# Reshaping a nanobody against the E. coli toxin YafO

The target is the Escherichia coli mRNA interferase toxin YafO: MRVFKTKLIRLQLTAEELDALTADFISYKRDGVLPDIFGRDALYDDSFTWPLIKFERVAHIHLANENNPFPPQLRQFSRTNDEAHLVYCQGAFDEQAWLLIAILKPEPHKLARDNNQMHKIGKMAEAFRMRF

The starting binder is a nanobody: EVQLVESGGGLVKPGGSLRLSCAASGFTFRFYDMAWFRQAPGKEREFVSAIDILGDTYYARSVKGRFTISRDNAKNSLYLQMNSLRAEDTAVYYCAADSVWSEDLGSDEYEYWGQGTLVTVSS

Here is the predicted structure of the unmutated complex.
Amino acid sequence: MRVFKTKLIRLQLTAEELDALTADFISYKRDGVLPDIFGRDALYDDSFTWPLIKFERVAHIHLANENNPFPPQLRQFSRTNDEAHLVYCQGAFDEQAWLLIAILKPEPHKLARDNNQMHKIGKMAEAFRMRF
Amino acid sequence: EVQLVESGGGLVKPGGSLRLSCAASGFTFRFYDMAWFRQAPGKEREFVSAIDILGDTYYARSVKGRFTISRDNAKNSLYLQMNSLRAEDTAVYYCAADSVWSEDLGSDEYEYWGQGTLVTVSS
């Protein structure tokens, strides 16, 4: 399993934060272990989703943080928030390849409706999925 | 085989202009960030300018306002328009390409490099 990172997410997180996030992501996708900071995981697939985001199957995971942790007893699909989302995609040709694209915060649902921002994210996903 | 081939270098007087080109092959050009670097004799290679896959441009302070980077994805070509040239712009100029993602942290090097083209600014 190979996890790639965009230049965008590398600017948003310290090297330590990105390493920890990558380890949690691998544990989640490869081993099925739900990290405490991961919540609802879904494709962007509503009527406001920018077409390139939908076409390239871009997804997001809701993220907890120390200021807004998920209650420990909630099931994953109930772990939702509007503070931060991890945006990612899987390869189109290599199911073992993954791209971490960006953190959307604050107000990730509002940012996901910004067509200019989401077009940029979609182009990064397209570039990755044309190779992987 | 990936190739980046620079051209357009030469001898020019101070205050003059040159346009560098970089022809790319062997990879999907529109999905790569592109950059120009330069290396003067006896000095370390230095960043000049970059243009990403979205068309956003970046410039070193020493060249901002004088140099303009551009790309033509249909021609797989990168350009550098150099105006108001100065003696300190004398260097070998390199075209470089890098993917918009990486697997490992800590690598700052561009993935592919050209052979360079010499620009000499002299009276």
């Amino acid at each position: 399993m190979r996890v790639f990172k965009t230049k965008l997410i590398r600017l948003q997180l310290t090297a330590e934060e990105l390493d920890a996030l990558t380890a949690d992501f691998i544990s989640y996708k490869r081993d099925g272990v739900l990290p405490d900071i991961f919540g609802r995981d879904a494709l962007y697939d509503d009527s406001f989703t920018w077409p390139l985001i939908k076409f390239e199957r871009v997804a997001h995971i809701h993220l907890a943080n120390e200021n807004n942790p998920f209650p420990p007893q909630l099931r994953q699909f109930s772990r939702t928030n509007d503070e931060a989302h991890l945006v990612y995609c899987q390869g189109a040709f290599d199911e073992q390849a993954w791209l971490l694209i960006a953190i959307l915060k604050p107000e990730p649902h509002k940012l996901a409706r910004d067509n200019n921002q989401m077009h940029k994210i979609g182009k990064m996903a397209e570039a990755f999925r044309m190779r992987f | 085989e990936v190739q980046l081939v620079e051209s357009g270098g030469g001898l020019v007087k101070p205050g003059g202009s040159l346009r560098l080109s970089c022809a790319a092959s062997g990879f999907t050009f529109r999905f790569y960030d592109m950059a120009w670097f330069r290396q003067a004799p006896g000095k370390e290679r230095e960043f000049v300018s970059a243009i990403d896959i979205l068309g956003d441009t970046y410039y070193a302070r020493s060249v901002k306002g004088r140099f303009t980077i551009s790309r033509d994805n249909a021609k797989n070509s990168l350009y550098l328009q150099m105006n108001s040239l100065r003696a300190e712009d004398t260097a070998v100029y390199y075209c470089a390409a890098d993917s918009v993602w990486s697997e490992d942290l800590g690598s700052d090097e561009y993935e592919y490099w050209g052979q360079g083209t010499l620009v000499t600014v002299s009276s």

Numbering runs sequentially along each chain, not by an antibody scheme. None of these binders has been made or assayed; the structures and binding effects are all predictions.

The site is rich in basic residues. It includes a YafO strand running from R2 to T6, helical residues from K7 to D19, and a C-terminal helix presenting K120 through R131. The nanobody's CDR3 pairs its backbone with target K5 and K7 and sets W101 among target F4, L99, A127, F128, R131 and F132. CDR1 and CDR2 lie against the C-terminal helix. Each candidate is compared with its parent, the best design so far.

## 1. D33S and L54G

Together, D33S and L54G are predicted to impair binding. In the parent, D33 of CDR1 forms a salt bridge with target K7, and L54 of CDR2 rests against target K120 and K123. Serine lacks the charge and glycine the side chain, so either could be responsible, but the candidate cannot be placed reliably enough to read its contacts. The starting design stays.

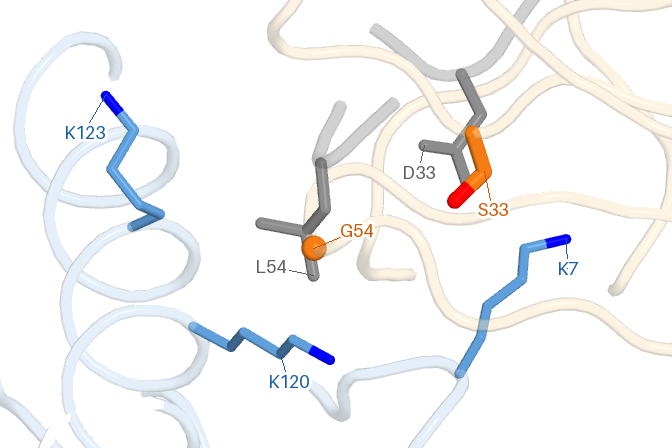
D33S and L54G beside target K7, K120 and K123, with old side chains gray, new ones orange and target residues blue. Only one of the repeated predictions is pictured each time, with dashes for its possible hydrogen bonds; the text counts only contacts that most of the models share.

## 2. L54F

L54F is predicted to improve binding greatly. The ring keeps leucine's contacts with target K120 and K123 and reaches M124, while binder D56 gains a salt bridge to target K120. Methionine and the aliphatic stems of lysines make a plausible bed for a phenyl ring, though that may be only part of the explanation. This candidate becomes the parent.

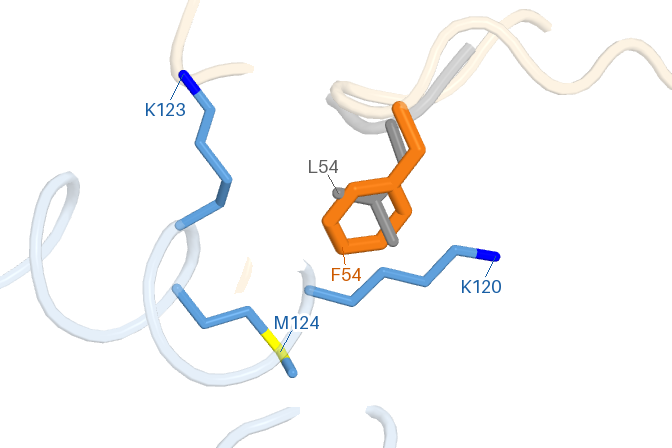
L54F with target K120, K123 and M124.

## 3. F54W

At the same position, F54W is expected to hurt binding badly. Tryptophan still touches target K120 and M124 but gives up K123, and the salt bridge from binder D56 disappears. CDR3 contacts shift too. The larger ring may not settle here without disturbing its neighbours, and F54 is retained.

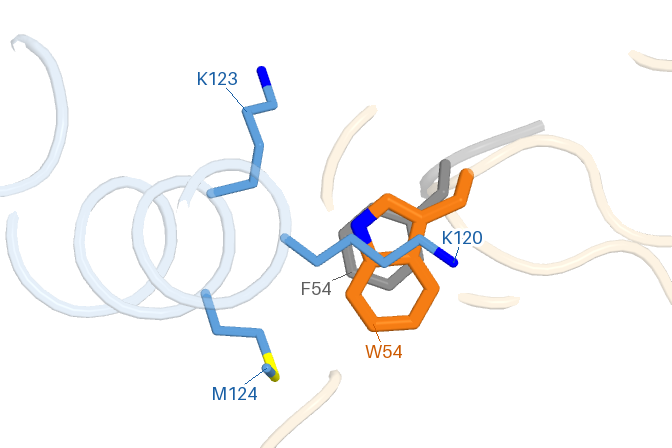
F54W with target K120, K123 and M124.

## 4. R30W and V100Y

Combining R30W in CDR1 with V100Y in CDR3 is predicted to impair binding severely. W30 leans on target K123, removing arginine's like-charge encounter there but also its salt bridge with target E126. Y100 keeps the backbone hydrogen bond to target K7 and adds packing against T6, K7 and M124. Meanwhile, binder F31, F54 and D56 lose contacts along the C-terminal helix, suggesting that the added bulk displaces them. Neither change is kept.

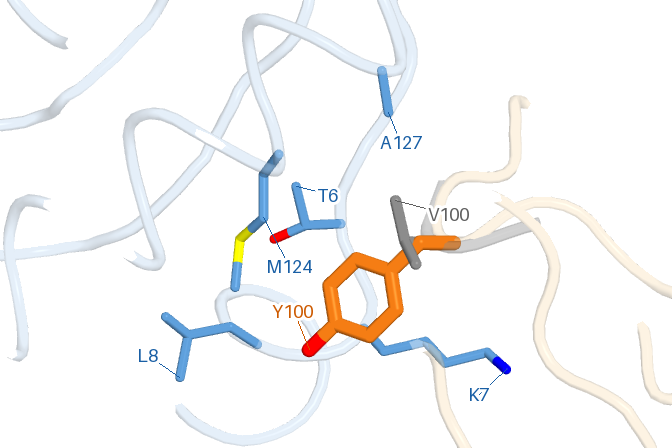
V100Y among target T6, K7, L8, M124 and A127.

## 5. F31T and Y32E

With F31T and Y32E in CDR1, predicted binding is about the same. F31 spans target E126, A127 and M130, whereas threonine reaches only A127. E32 replaces tyrosine's hydrogen bond to target R131 with a salt bridge, and binder T28 and R30 pick up target M130. Gains and losses may cancel, and the parent stands.

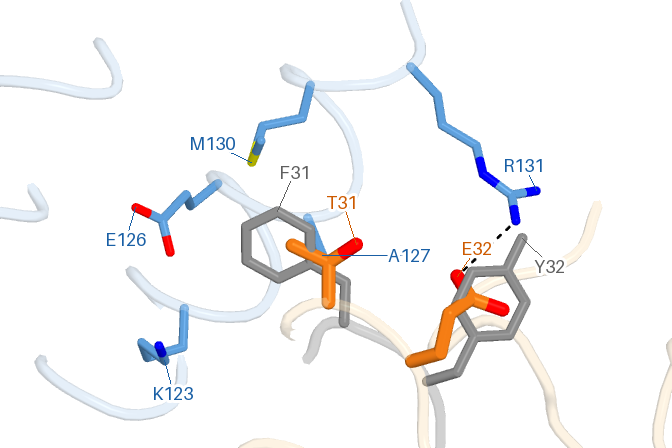
F31T and Y32E facing target K123, E126, A127, M130 and R131.

## 6. V100P and G106R

The CDR3 changes V100P and G106R are expected to help binding. Proline preserves the backbone bond to target K7, while position 106 has no persistent target contact before or after. Binder S99 gains a hydrogen bond to target R131, L105 trades target A15 for K5, and D104 loses its bond to target R10. Proline might steady the loop, but its effect cannot be separated from arginine's. Both go forward.

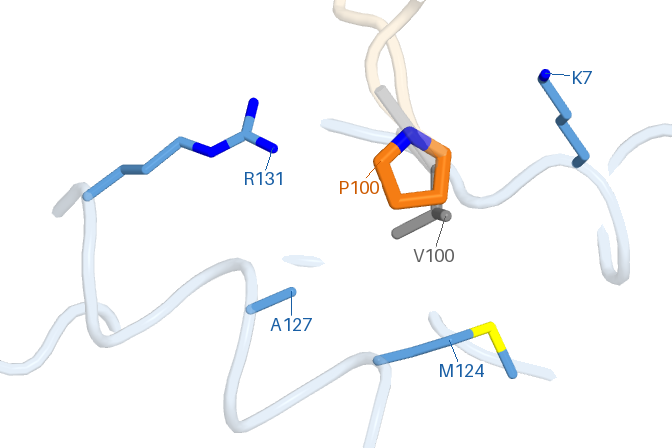
V100P near target K7, M124, A127 and R131.

## 7. P100Y and S102W

P100Y with S102W is predicted to impair binding sharply. The backbone bonds survive, and tyrosine again lies against target T6, K7 and M124. However, W102 merely rests on target R10 where serine made a hydrogen bond, and binder Y32 and S99 lose their bonds to target R131. Extra packing seems a poor exchange for these polar interactions, so the parent remains.

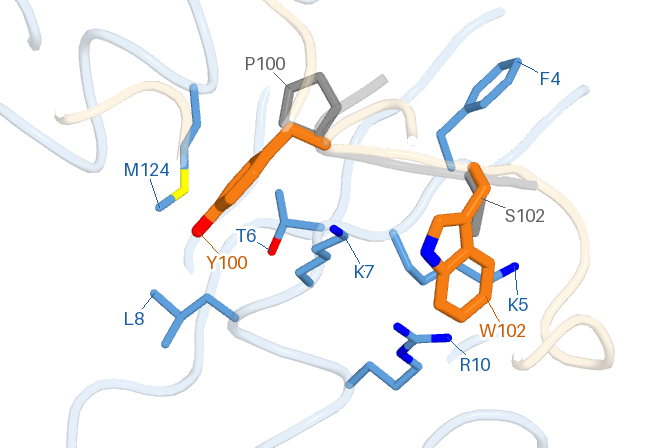
P100Y and S102W with target F4 through L8, R10 and M124.

## 8. S102Y and E103D

Pairing S102Y with E103D in CDR3 is expected to hurt binding. Y102 keeps the backbone pairing and lies against target K7 and R10, but loses serine's hydrogen bond to R10. D103 retains the salt bridge to target R2 and contact with F4, without glutamate's packing on R2 or its bond to K5. Binder L105 also lets go of target K5 and R10. Either change could loosen this stretch, and both are dropped.

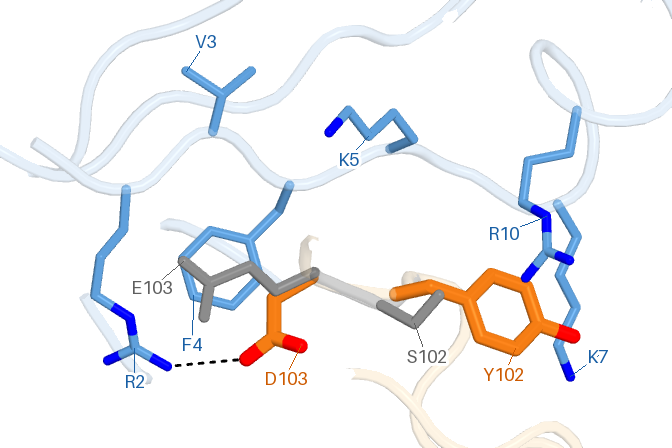
S102Y and E103D along target R2 through K5, K7 and R10.

## 9. F54N

F54N leaves predicted binding essentially unchanged. Asparagine touches only target K120, but neighbouring binder I53 now meets K123 and M124 and makes a backbone hydrogen bond with K123. CDR2 apparently compensates, so an aromatic ring is not the only way to cover this patch. The parent keeps F54.

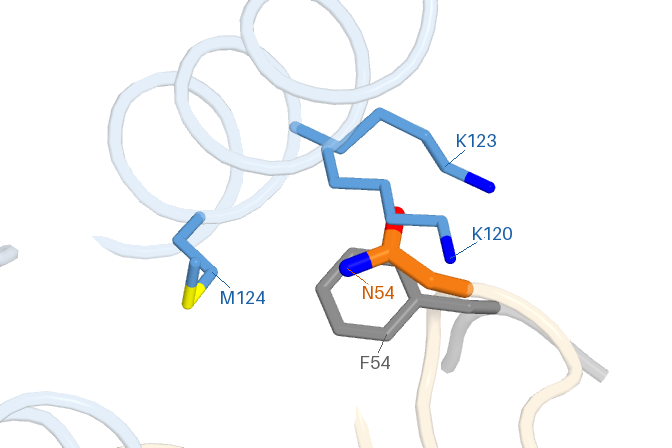
F54N beside target K120, K123 and M124.

## 10. Y58E and D108S

Y58E in CDR2 and D108S in CDR3 are together predicted to improve binding. Neither position holds a lasting target contact in parent or candidate, yet binder I53, P100 and W101 all gain packing against target M124. The effect looks indirect, and the contacts do not show how it arises or which change causes it. Both enter the new parent.

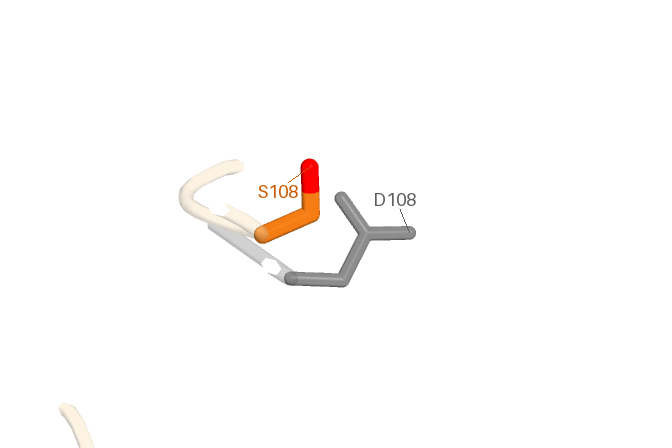
D108S, with no target residue near enough to draw.

## 11. F31H and E103D

Predicted binding holds roughly level with F31H and E103D. Histidine keeps target A127 and M130 but loses E126. Aspartate again preserves the salt bridge to target R2 while losing the bond to K5, and binder S102 loses its hydrogen bond to target R10. That bond thus seems dispensable, hinting that tyrosine's bulk was the trouble in candidate 8, although the parents differ. Neither change is adopted.

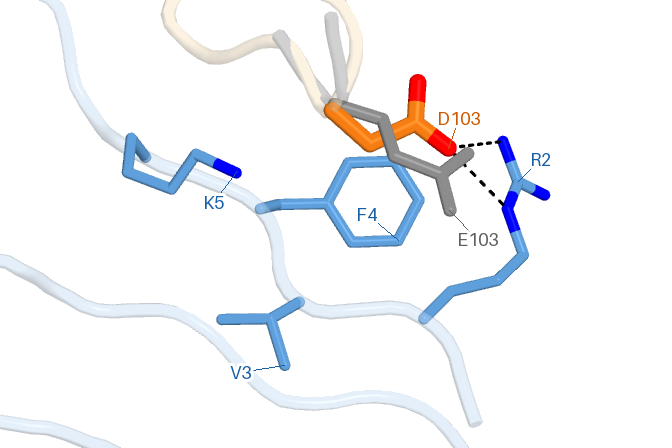
E103D against target R2, V3, F4 and K5.

## 12. F31H and W101F

F31H combined with W101F is expected to hurt binding. Here histidine keeps all of F31's partners. F101 occupies tryptophan's largely hydrophobic pocket but no longer reaches target M124, and binder L105 loses its packing on target K5, R10 and A15. Because F31H was tolerated in candidate 11, the smaller ring at 101 is the likelier cause, though it is not tested alone. The parent is unchanged.

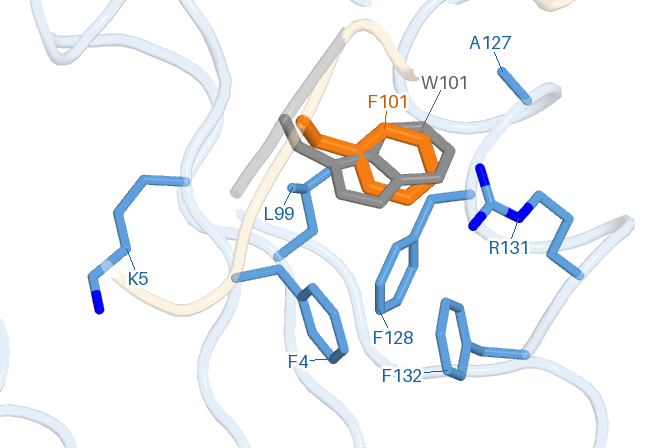
W101F among target F4, K5, L99, A127, F128, R131 and F132.

## 13. F31K and L105V

F31K plus the CDR3 change L105V is predicted to impair binding. K31 retains target A127 and M130 and forms a salt bridge with E126, but both it and binder R30 now sit near the positive target K123. Valine keeps leucine's contacts with target K5, A15 and L18, exchanging packing on R10 for a backbone hydrogen bond. Repulsion may outweigh the gains, which include a salt bridge from binder R106 to target E16. The candidate is set aside.

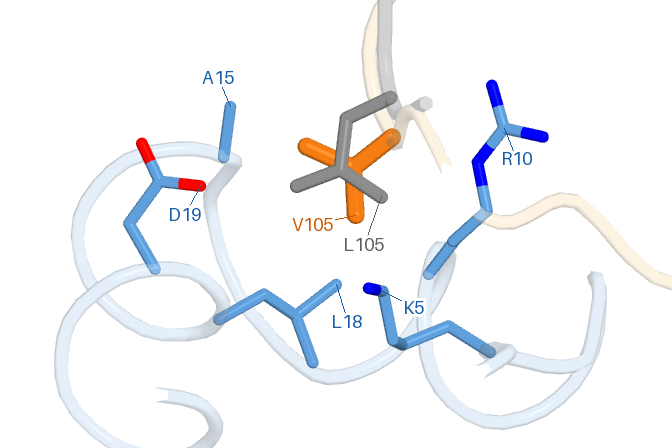
L105V with target K5, R10, A15, L18 and D19.

## 14. F54L and L105V

When F54L accompanies L105V, little difference in binding is expected. Valine behaves as before, which points toward K31 as the liability in candidate 13. L54 touches target K120, K123 and M124 just as phenylalanine does, although binder D56 loses its salt bridge and P100 and W101 lose target M124. Leucine's new reach to M124 may narrow the gap seen in candidate 2, but the contacts do not fully explain the tie. The parent stays.

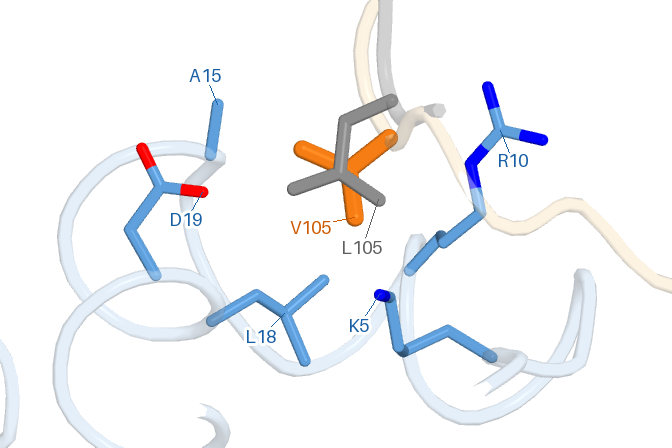
L105V beside target K5, R10, A15, L18 and D19.

## 15. Y32F and E103W

Y32F and E103W together are expected to hurt binding greatly. Without its hydroxyl, residue 32 loses the hydrogen bond to target R131 and only grazes it. W103 lies against target R2 and F4 but forfeits the salt bridge to R2 and the bond to K5. Binder I53, P100 and W101 also withdraw from target M124. Stripping polar partners from the target's arginines is a likely cost, and neither change is kept.

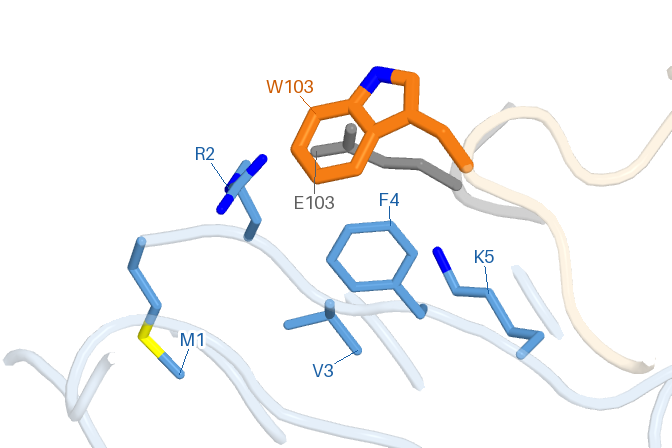
E103W beside target M1 through K5.

## The final design

Candidate 10 is the best overall: EVQLVESGGGLVKPGGSLRLSCAASGFTFRFYDMAWFRQAPGKEREFVSAIDIFGDTEYARSVKGRFTISRDNAKNSLYLQMNSLRAEDTAVYYCAADSPWSEDLRSSEYEYWGQGTLVTVSS

It carries L54F, Y58E, V100P, G106R and D108S. Its interface is modelled with confidence, and it is predicted to bind far better than the start.

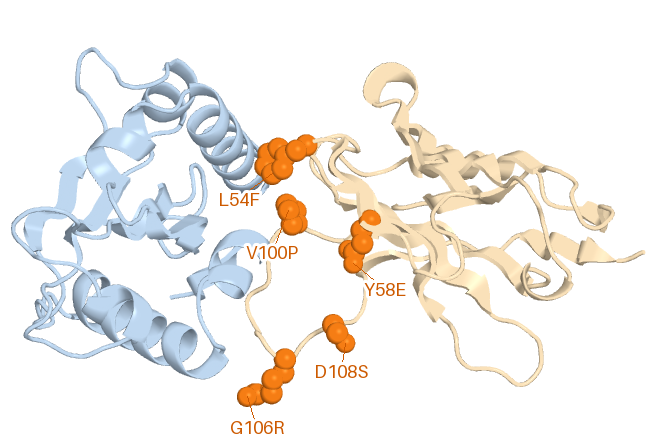
The final complex, with YafO pale blue, the nanobody pale orange and side chains that differ from the start as orange spheres.

## What YafO wants from a binder

The predictions favor a CDR3 that pairs its backbone with target K5 and K7 and fills the hydrophobic pocket with W101. They favor compact flanking residues, proline at 100 and serine at 102, followed by an acid at 103 facing target R2 and an aliphatic side chain at 105 against target L18.

Along the C-terminal helix, the favored binder covers target K120, K123 and M124. Phenylalanine at 54 does this well, though asparagine or leucine can match it in some settings. Position 31 appears to accept several uncharged residues, while a polar partner for target R131 at 32 and an acid for target K7 at 33 seem worth keeping. E58 and S108 are favored as a pair despite making no lasting contact.

The predictions argue against tryptophan at 54. From paired changes, and so less certainly, they also discourage large aromatics at 100, 102 and 103, a smaller ring at 101, and added positive charge near target K123.